# Side-chain requirements of a minibinder against UPF0102 protein LEP3755_61460

A surface that mixes hydrocarbon with polar groups poses a double problem: a binder must cover the nonpolar patches while replacing the hydrogen bonds that nearby polar atoms would otherwise make with water. The site considered here, on the UPF0102 protein LEP3755_61460 from Cyanophyceae, spreads such a mixture over a helix, a strand and adjoining loops. Its designed partner is a 93-residue minibinder.

Target sequence: MDLPNSTSDLGTLGETFVAEWLQSQGAIVLARQWSCRSGELDLVVKTADSTIAFVEVKTRSQGNWDSDGALAITPTKQRKLLIAAQLFLQKHPEFAECPCRFDVALVRYTKKRGNPPTLATSPHLTKNQFSLQNYIDNAFC

Starting binder sequence: GKEEVKKALEELGKEIKEINEKEKKKHGESLISGPFFDAFVKVLKKLSPEQQLEVIDALRKLDVEKIKELSKKYKIMRNLMQITLYMMKFILQ

The predicted pose of the binder on its target:
């Protein structure tokens, strides 16, 4: 079986990895890949201290390391995140008393010889191939 | 009092309308939805006039730390106030 050839597949696996890591930290995942007409949110979580975090997940393979540029969110993306977050919060008045923030997670995927990632076949093995390189709370605003 | 709050809310609403008109020209859509702002005003009116002026002043000054402080202190729509501020700051800075 050849390696997955879609960056969306690797991105989805990275998002799953971050969601599971956040849950291990006491967070509750409220939404994944939440979309509106003008933007999208990779993950929305409620942290253990009741903060609503909108988490942008960036997954890179080992050969695609980018030091400073990997953490930046462009003004265009920031605008889309703000619009999507606004709409999410409008639909969830039950979180009115929770503060909110925008976070970035940088995930490294390490290829192992002969073991491509798959969503359905080996969650434990896939988890071992991902590492959280950096997590920036309050990445902008 | 009440008249000062009314004037301050009208001025804030005008500023948000101007932001949205500029955004619509540049990007084809508004940044801050009308229903979202209406919800913000409704919650704000649960506060005393003096408290409302304090929040409005902090928003117009784009004072992130003050808004965080006030939203926690008054326990009002913390995410709504923070997102409103972030949007204003995104456009005005």
């Amino acid at each position: 079986m050849d390696l997955p050839n879609s960056t969306s597949d690797l991105g989805t696996l990275g998002e799953t990895f971050v969601a599971e890591w956040l849950q291990s930290q006491g967070a509750i995942v409220l939404a994944r890949q939440w979309s509106c007409r003008s933007g999208e949110l990779d993950l929305v979580v409620k942290t253990a201290d009741s903060t609503i975090a909108f988490v942008e997940v960036k997954t890179r393979s080992q050969g695609n390391w980018d030091s400073d540029g990997a953490l930046a969110i462009t003004p265009t993306k920031q605008r889309k995140l703000l619009i999507a977050a606004q709409l999410f919060l409008q639909k969830h008045p039950e979180f009115a008393e929770c503060p909110c923030r925008f976070d970035v997670a940088l995930v490294r995927y390490t290829k192992k010889r002969g073991n491509p990632p798959t969503l359905a076949t080996s969650p434990h093995l896939t988890k071992n191939q991902f590492s959280l390189q950096n997590y920036i709370d309050n990445a902008f605003c | 009092g009440k008249e000062e709050v009314k004037k301050a809310l009208e001025e804030l609403g005008k500023e948000i309308k101007e932001i949205n008109e500029k955004e619509k020209k540049k990007h084809g859509e508004s940044l801050i939805s009308g229903p979202f702002f209406d919800a913000f005003v409704k919650v704000l009116k649960k506060l005393s006039p003096e408290q409302q002026l304090e929040v409005i002043d902090a928003l117009r000054k784009l004072d992130v730390e003050k808004i965080k402080e006030l939203s926690k202190k008054y326990k009002i729509m913390r995410n709504l106030m923070q997102i409103t501020l972030y949007m204003m700051k995104f456009i005005l800075q």

Nothing here is measured: the structures and the effects on binding come from structure prediction and are best read as plausible estimates. Each variant is compared with the reference, the best design up to that point, which is initially the starting binder. Target residues are labelled as such, and all others belong to the binder.

## 1. P35→E

P35, in helix 2, only grazes target Q90. With glutamate in its place, predicted affinity is essentially unchanged, and the reference stands. E35 is just as peripheral to target Q90, while M77 and N79 stop packing against target A96. The position probably lies too near the rim for the added charge to matter.

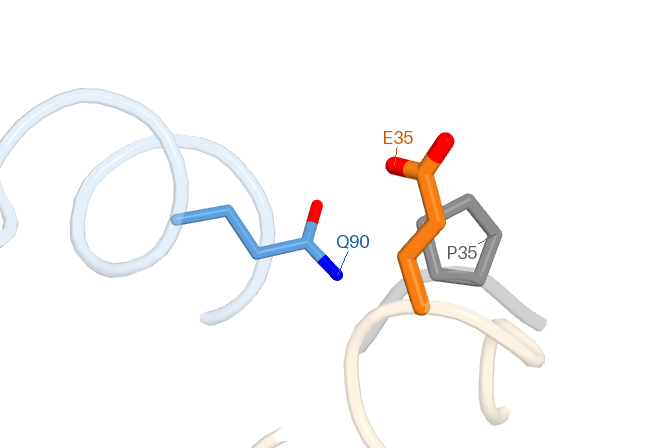
P35→E beside target Q90, with the old side chain in gray, the new one in orange and target residues in blue. The close-ups each come from a single predicted structure, whose polar contacts are dashed; the description keeps to bonds found in a majority of the models.

## 2. E29→N

The loop residue E29 hydrogen-bonds to target S38 and holds target R79 through both a salt bridge and a backbone hydrogen bond. The shorter, neutral asparagine leaves predicted affinity about level and is not adopted. N29 keeps both hydrogen bonds and replaces the salt bridge with another hydrogen bond to target R79, which suggests that a neutral polar group suffices here.

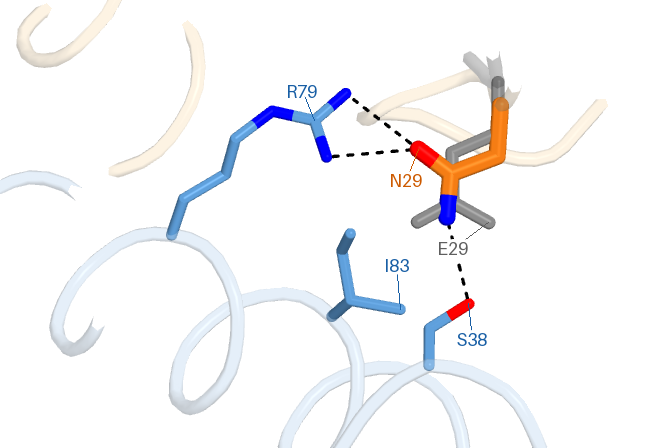
E29→N with target S38, R79 and I83.

## 3. M77→Y

M77, in the loop before helix 5, rests against target A96. Predicted affinity falls sharply on mutation to tyrosine, so methionine stays. The variant cannot be placed reliably on the target. Since variant 1 loses the contact with target A96 at no evident cost, the likelier difficulty is fitting a rigid ring into space occupied by a flexible chain.

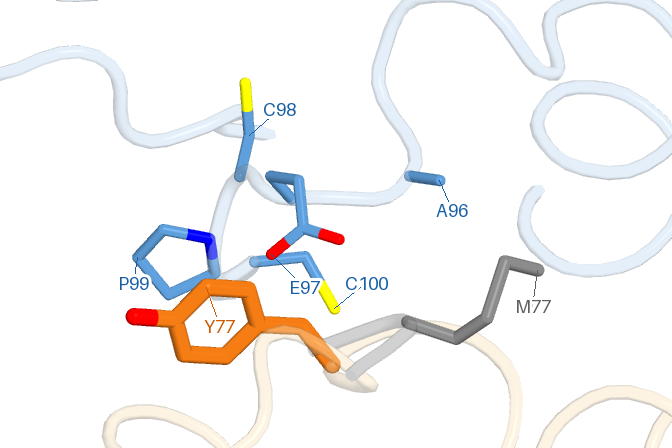
M77→Y overlaid on the reference pose, with target A96 through C100.

## 4. F36→H

F36, in helix 2, lies against target Q86 and Q90. Histidine, a smaller and more polar ring, brings a steep fall in predicted affinity and is rejected. No dependable binding geometry emerges. Phenylalanine may supply a broad nonpolar face for the two glutamines, or support the binder's own packing, in a way that imidazole cannot.

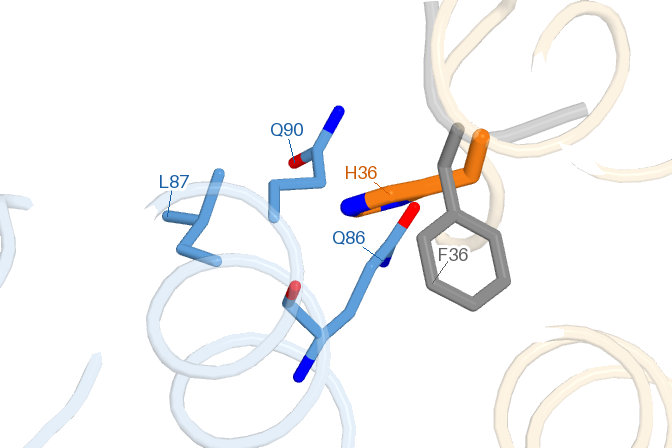
F36→H overlaid on the reference pose, with target Q86, L87 and Q90.

## 5. F36→N

Here asparagine replaces F36, exchanging the ring that meets target Q86 and Q90 for a small amide. Predicted affinity falls far below that of the reference, which is retained. The arrangement of the complex is uncertain. An amide could in principle hydrogen-bond to glutamine, but this apparently does not make up for the lost nonpolar bulk.

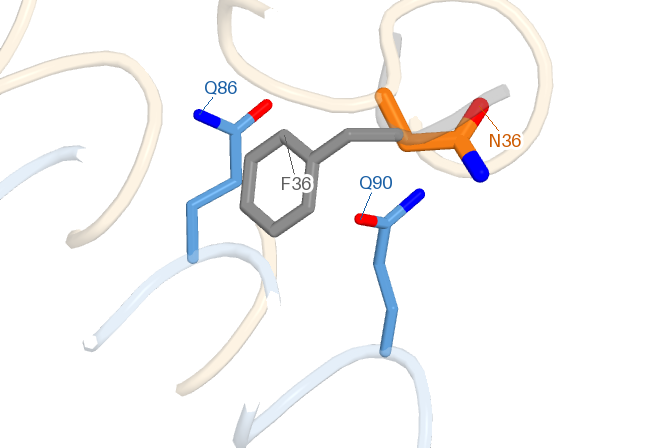
F36→N overlaid on the reference pose, with target Q86 and Q90.

## 6. E23→V

From helix 1, E23 forms a salt bridge with target R79. When it becomes valine, predicted affinity falls markedly, and the mutation is discarded. The prediction settles on no trustworthy pose. Loss of the ion pair is a plausible cause, although β-branched valine also suits a helix less well, and this variant does not separate the two effects.

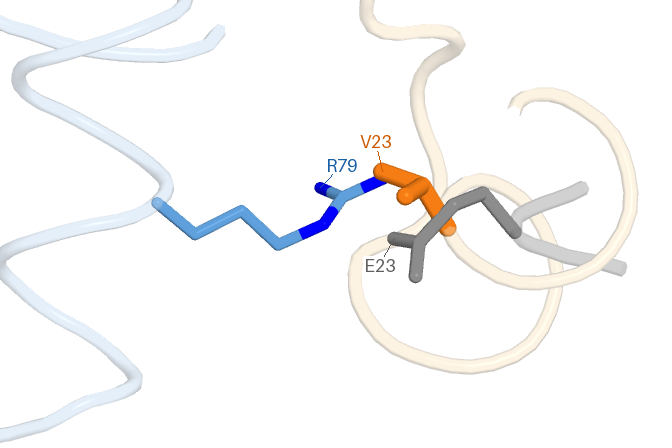
E23→V overlaid on the reference pose, with target R79.

## 7. E29→Q

Glutamine preserves the length of E29 but removes the charge from a residue that hydrogen-bonds to target S38 and pairs with target R79. Predicted affinity holds roughly steady, leaving the reference as it is. Q29 retains the bond to target S38 and the backbone bond to target R79, and it also leans on target I83. The salt bridge from this position appears dispensable.

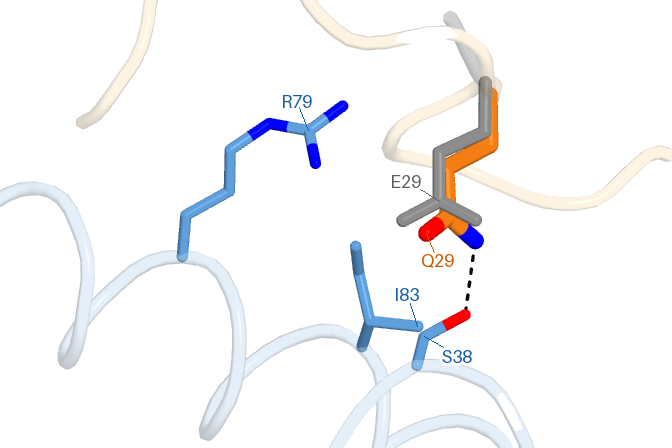
E29→Q with target S38, R79 and I83.

## 8. F90→R

F90, near the end of helix 5, nestles among target P75, Q78, R79 and L82. With arginine there, predicted affinity falls, and phenylalanine is kept. The new contacts cannot be assigned with confidence. A likely explanation is that arginine covers this largely hydrocarbon patch poorly and brings a positive charge close to target R79.

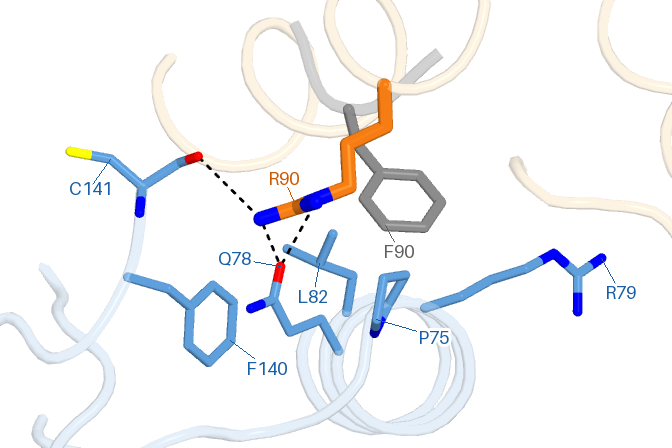
F90→R with target P75, Q78, R79, L82, F140 and C141.

## 9. N79→L

N79, in helix 5, fits against target L89, A96 and C100. Its side chain hydrogen-bonds to the backbone of target F95, and its main chain to that of target C98. Mutation to leucine causes a large fall in predicted affinity and is not carried forward. No reliable pose is found. Leucine is similar in size but lacks the amide, so it probably leaves a polar group of the target backbone covered and without a partner.

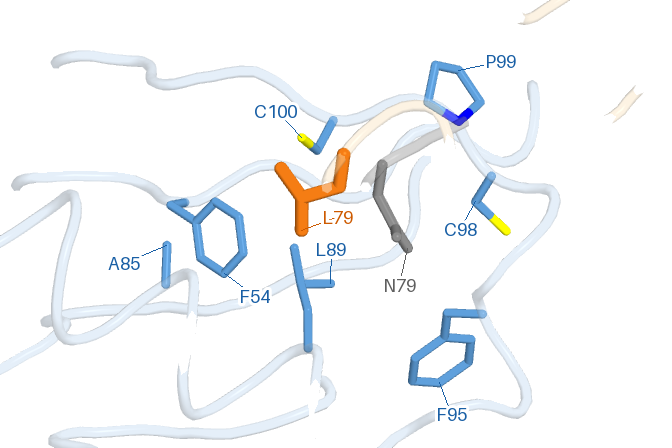
N79→L overlaid on the reference pose, with target residues including L89, F95, C98 and C100.

## 10. Q82→K

Q82, in helix 5, lies along target P99 and hydrogen-bonds to the backbone of target C100. Predicted affinity falls with lysine, so the reference keeps glutamine. Where the variant sits is unclear. A neutral amide plausibly suits this backbone contact better than an ammonium group, which is costly to withdraw from water.

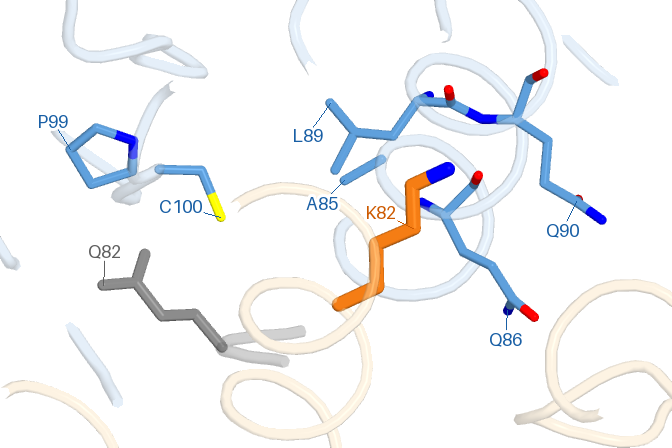
Q82→K overlaid on the reference pose, with target residues including L89, P99 and C100.

## 11. E29→D

Aspartate keeps the charge of E29 but shortens its reach toward target S38 and R79. There is no appreciable change in predicted affinity, and the reference remains. D29 preserves the hydrogen bond to target S38 and the backbone bond to target R79 without forming the salt bridge, further evidence that this ion pair contributes little.

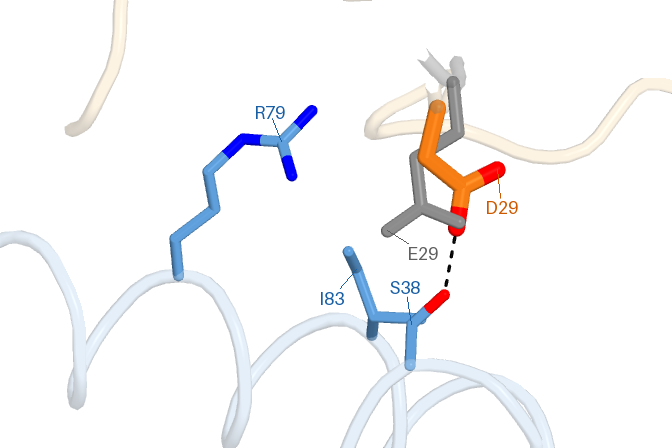
E29→D with target S38, R79 and I83.

## 12. Y86→W

Y86, in helix 5, contacts target F102 and C141. On enlargement to tryptophan, predicted affinity falls, and the variant is set aside. Its pose is too uncertain for contacts to be described. The fused rings may be too wide or too rigid for the space beside the target strand.

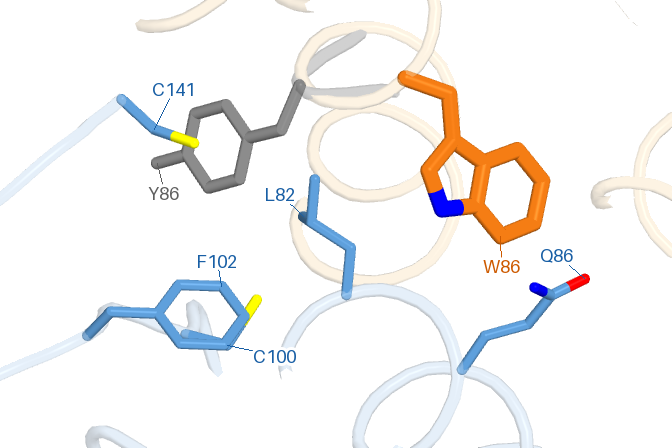
Y86→W overlaid on the reference pose, with target L82, Q86, C100, F102 and C141.

## 13. I32→Q

I32, in the loop before helix 2, makes only glancing contact with target Q86. Glutamine makes predicted affinity fall steeply and is not retained. The complex is poorly defined, and so marginal a contact does not explain the loss. Isoleucine may instead brace the loop from which L31 and S33 hydrogen-bond to target Q86.

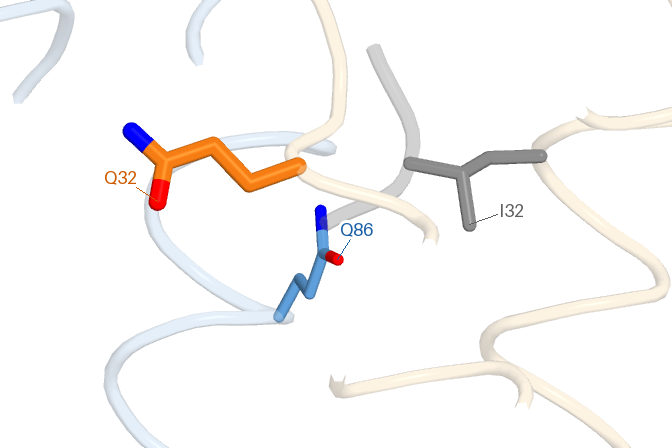
I32→Q overlaid on the reference pose, with target Q86.

## 14. V43→K

V43, in helix 2, has no persistent contact with the target. With lysine in its place, predicted affinity rises sharply, and this variant becomes the reference.

K43 itself only brushes target A96. Elsewhere, K75 now packs against target E97 and Q82 against target C100, while F36 loses target Q90, M77 loses target A96, and N79 gives up its main-chain bond to target C98. These exchanges do not clearly account for so large a gain. Lysine may favor the helix more than valine does, or add useful positive charge in the neighborhood of target E97.

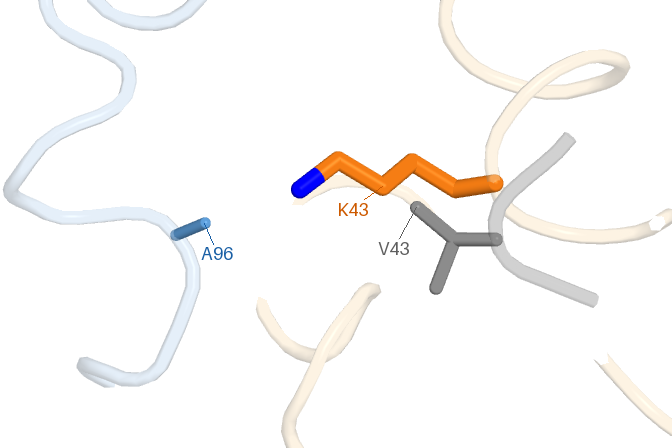
V43→K with target A96.

## 15. Y86→M

In the reference carrying K43, Y86 still rests on target F102 and C141. Mutation to methionine produces a large rise in predicted affinity, and the new reference carries both K43 and M86.

M86 keeps both partners and also reaches target C100, against which Q82 and I83 no longer pack. N79 gains a main-chain hydrogen bond with target A96. Taken with the tryptophan result, this suggests that a slender, flexible, nonpolar chain follows the target's cysteine and phenylalanine surface better than a bulky ring.

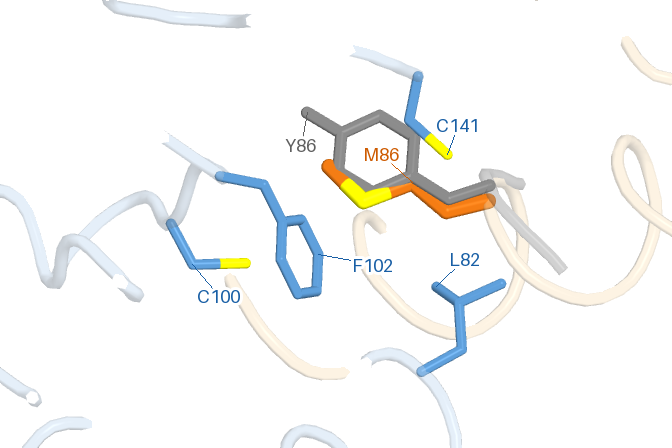
Y86→M with target L82, C100, F102 and C141.

## 16. F36→H

Histidine replaces F36 in the current reference, where the phenyl ring contacts target Q86 alone. Predicted affinity falls heavily, and F36 stays. As in variant 4, no pose can be trusted. The preference for phenylalanine outlasts its contact with target Q90, which points to packing on target Q86 or within the binder as its main role.

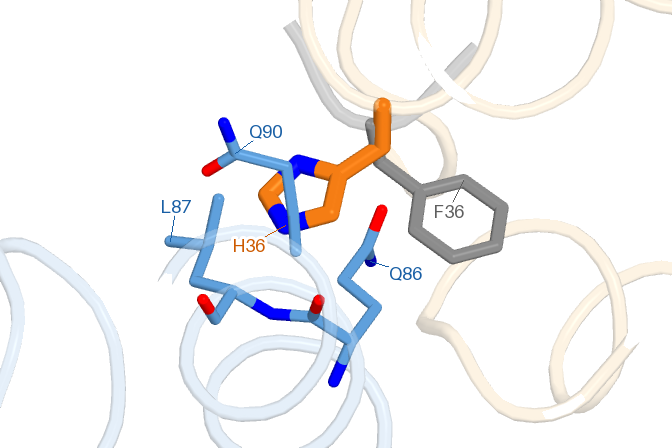
F36→H overlaid on the current reference pose, with target Q86, L87 and Q90.

## 17. Q82→F

Q82 touches target P99 and hydrogen-bonds to the backbone of target C100. When phenylalanine takes its place, predicted affinity falls greatly, so the reference is unchanged.

F82 merely skims target C141, and the binder shifts. H27 moves from target R79 to target R37, and S30 and S33 make new contacts with target Q90. E23 loses its salt bridge to target R79, and E29 its bond to target S38. As with lysine, removing the amide seems to cost an anchor, and the ring's bulk may add to the displacement.

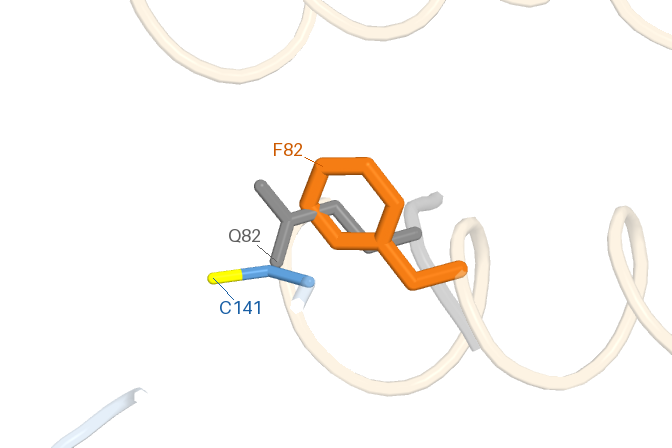
Q82→F near target C141, with the reference binder overlaid on the variant's pose.

## 18. E29→S

Serine puts a small hydroxyl side chain in place of E29, the partner of target S38 and R79. Predicted affinity scarcely moves, and the mutation is not adopted. S29 loses target S38 but hydrogen-bonds to target R79 through both side chain and backbone. That backbone bond is common to every residue tried here, which may explain the position's tolerance.

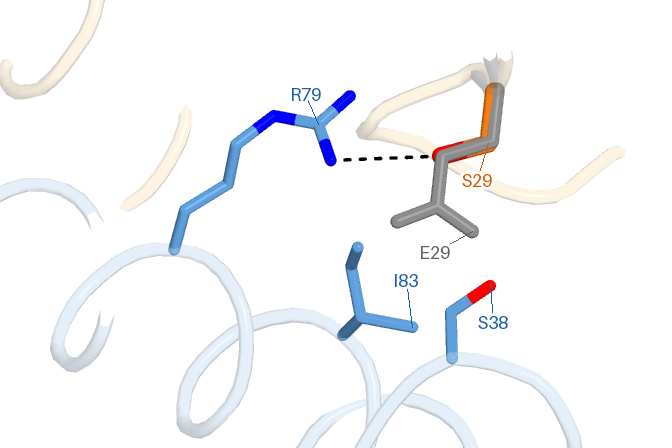
E29→S with target S38, R79 and I83.

## 19. F90→L

F90 spans target P75, Q78, R79 and L82. With leucine, also nonpolar but smaller, predicted affinity falls sharply, and the reference keeps F90.

L90 reaches target P75, Q78 and R79 but not target L82. M86 picks up target L82, I83 trades target Q86 for target C100, and R78 and N79 lose their main-chain bonds with target A96. Together with the arginine result, this implies that the patch favors the breadth of a phenyl ring as well as its hydrophobicity.

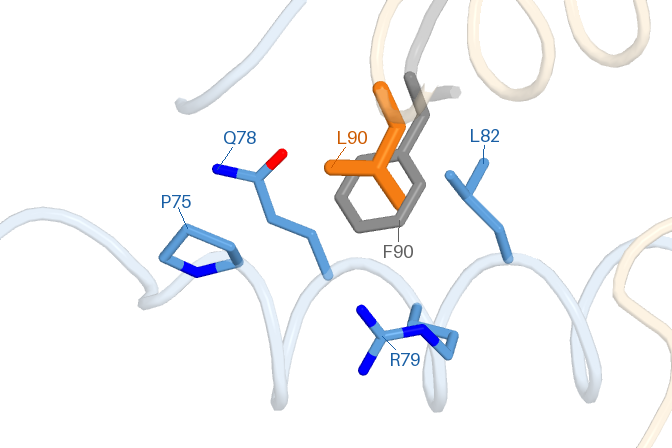
F90→L with target P75, Q78, R79 and L82.

## The resulting design

The best design overall is variant 15, which combines V43→K and Y86→M. Its predicted affinity is far above that of the starting binder, and its interface is modelled with confidence.

Final binder sequence: GKEEVKKALEELGKEIKEINEKEKKKHGESLISGPFFDAFVKKLKKLSPEQQLEVIDALRKLDVEKIKELSKKYKIMRNLMQITLMMMKFILQ

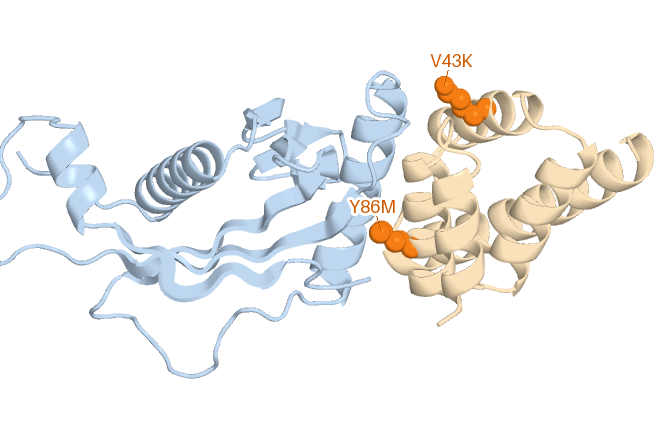
The whole final complex, with the target in pale blue, the binder in pale orange and the side chains from V43→K and Y86→M as orange spheres.

## What this target wants from a binder

The predictions favor a nonpolar stripe along helix 5, matched to the target in shape. F90 covers target P75, Q78, R79 and L82, while M86 fits target C100, F102 and C141. Phenylalanine is preferred to leucine or arginine at binder position 90, whereas flexible methionine is preferred to tyrosine or tryptophan at position 86. I83 and M87 complete the stripe, although neither is tested by mutation.

Beside this stripe, the predictions favor amides at N79 and Q82 to satisfy the backbone of target F95, C98 and C100. Hydrophobic replacements are disfavored at both positions, as is lysine at 82. Near target R79, glutamate is preferred to valine at binder position 23, while position 29 accepts every polar residue tried.

Residues with little direct contact also matter. Lysine is favored over valine at binder position 43, and the predictions argue against polar replacements for I32 or F36 and against a bulky ring in place of M77.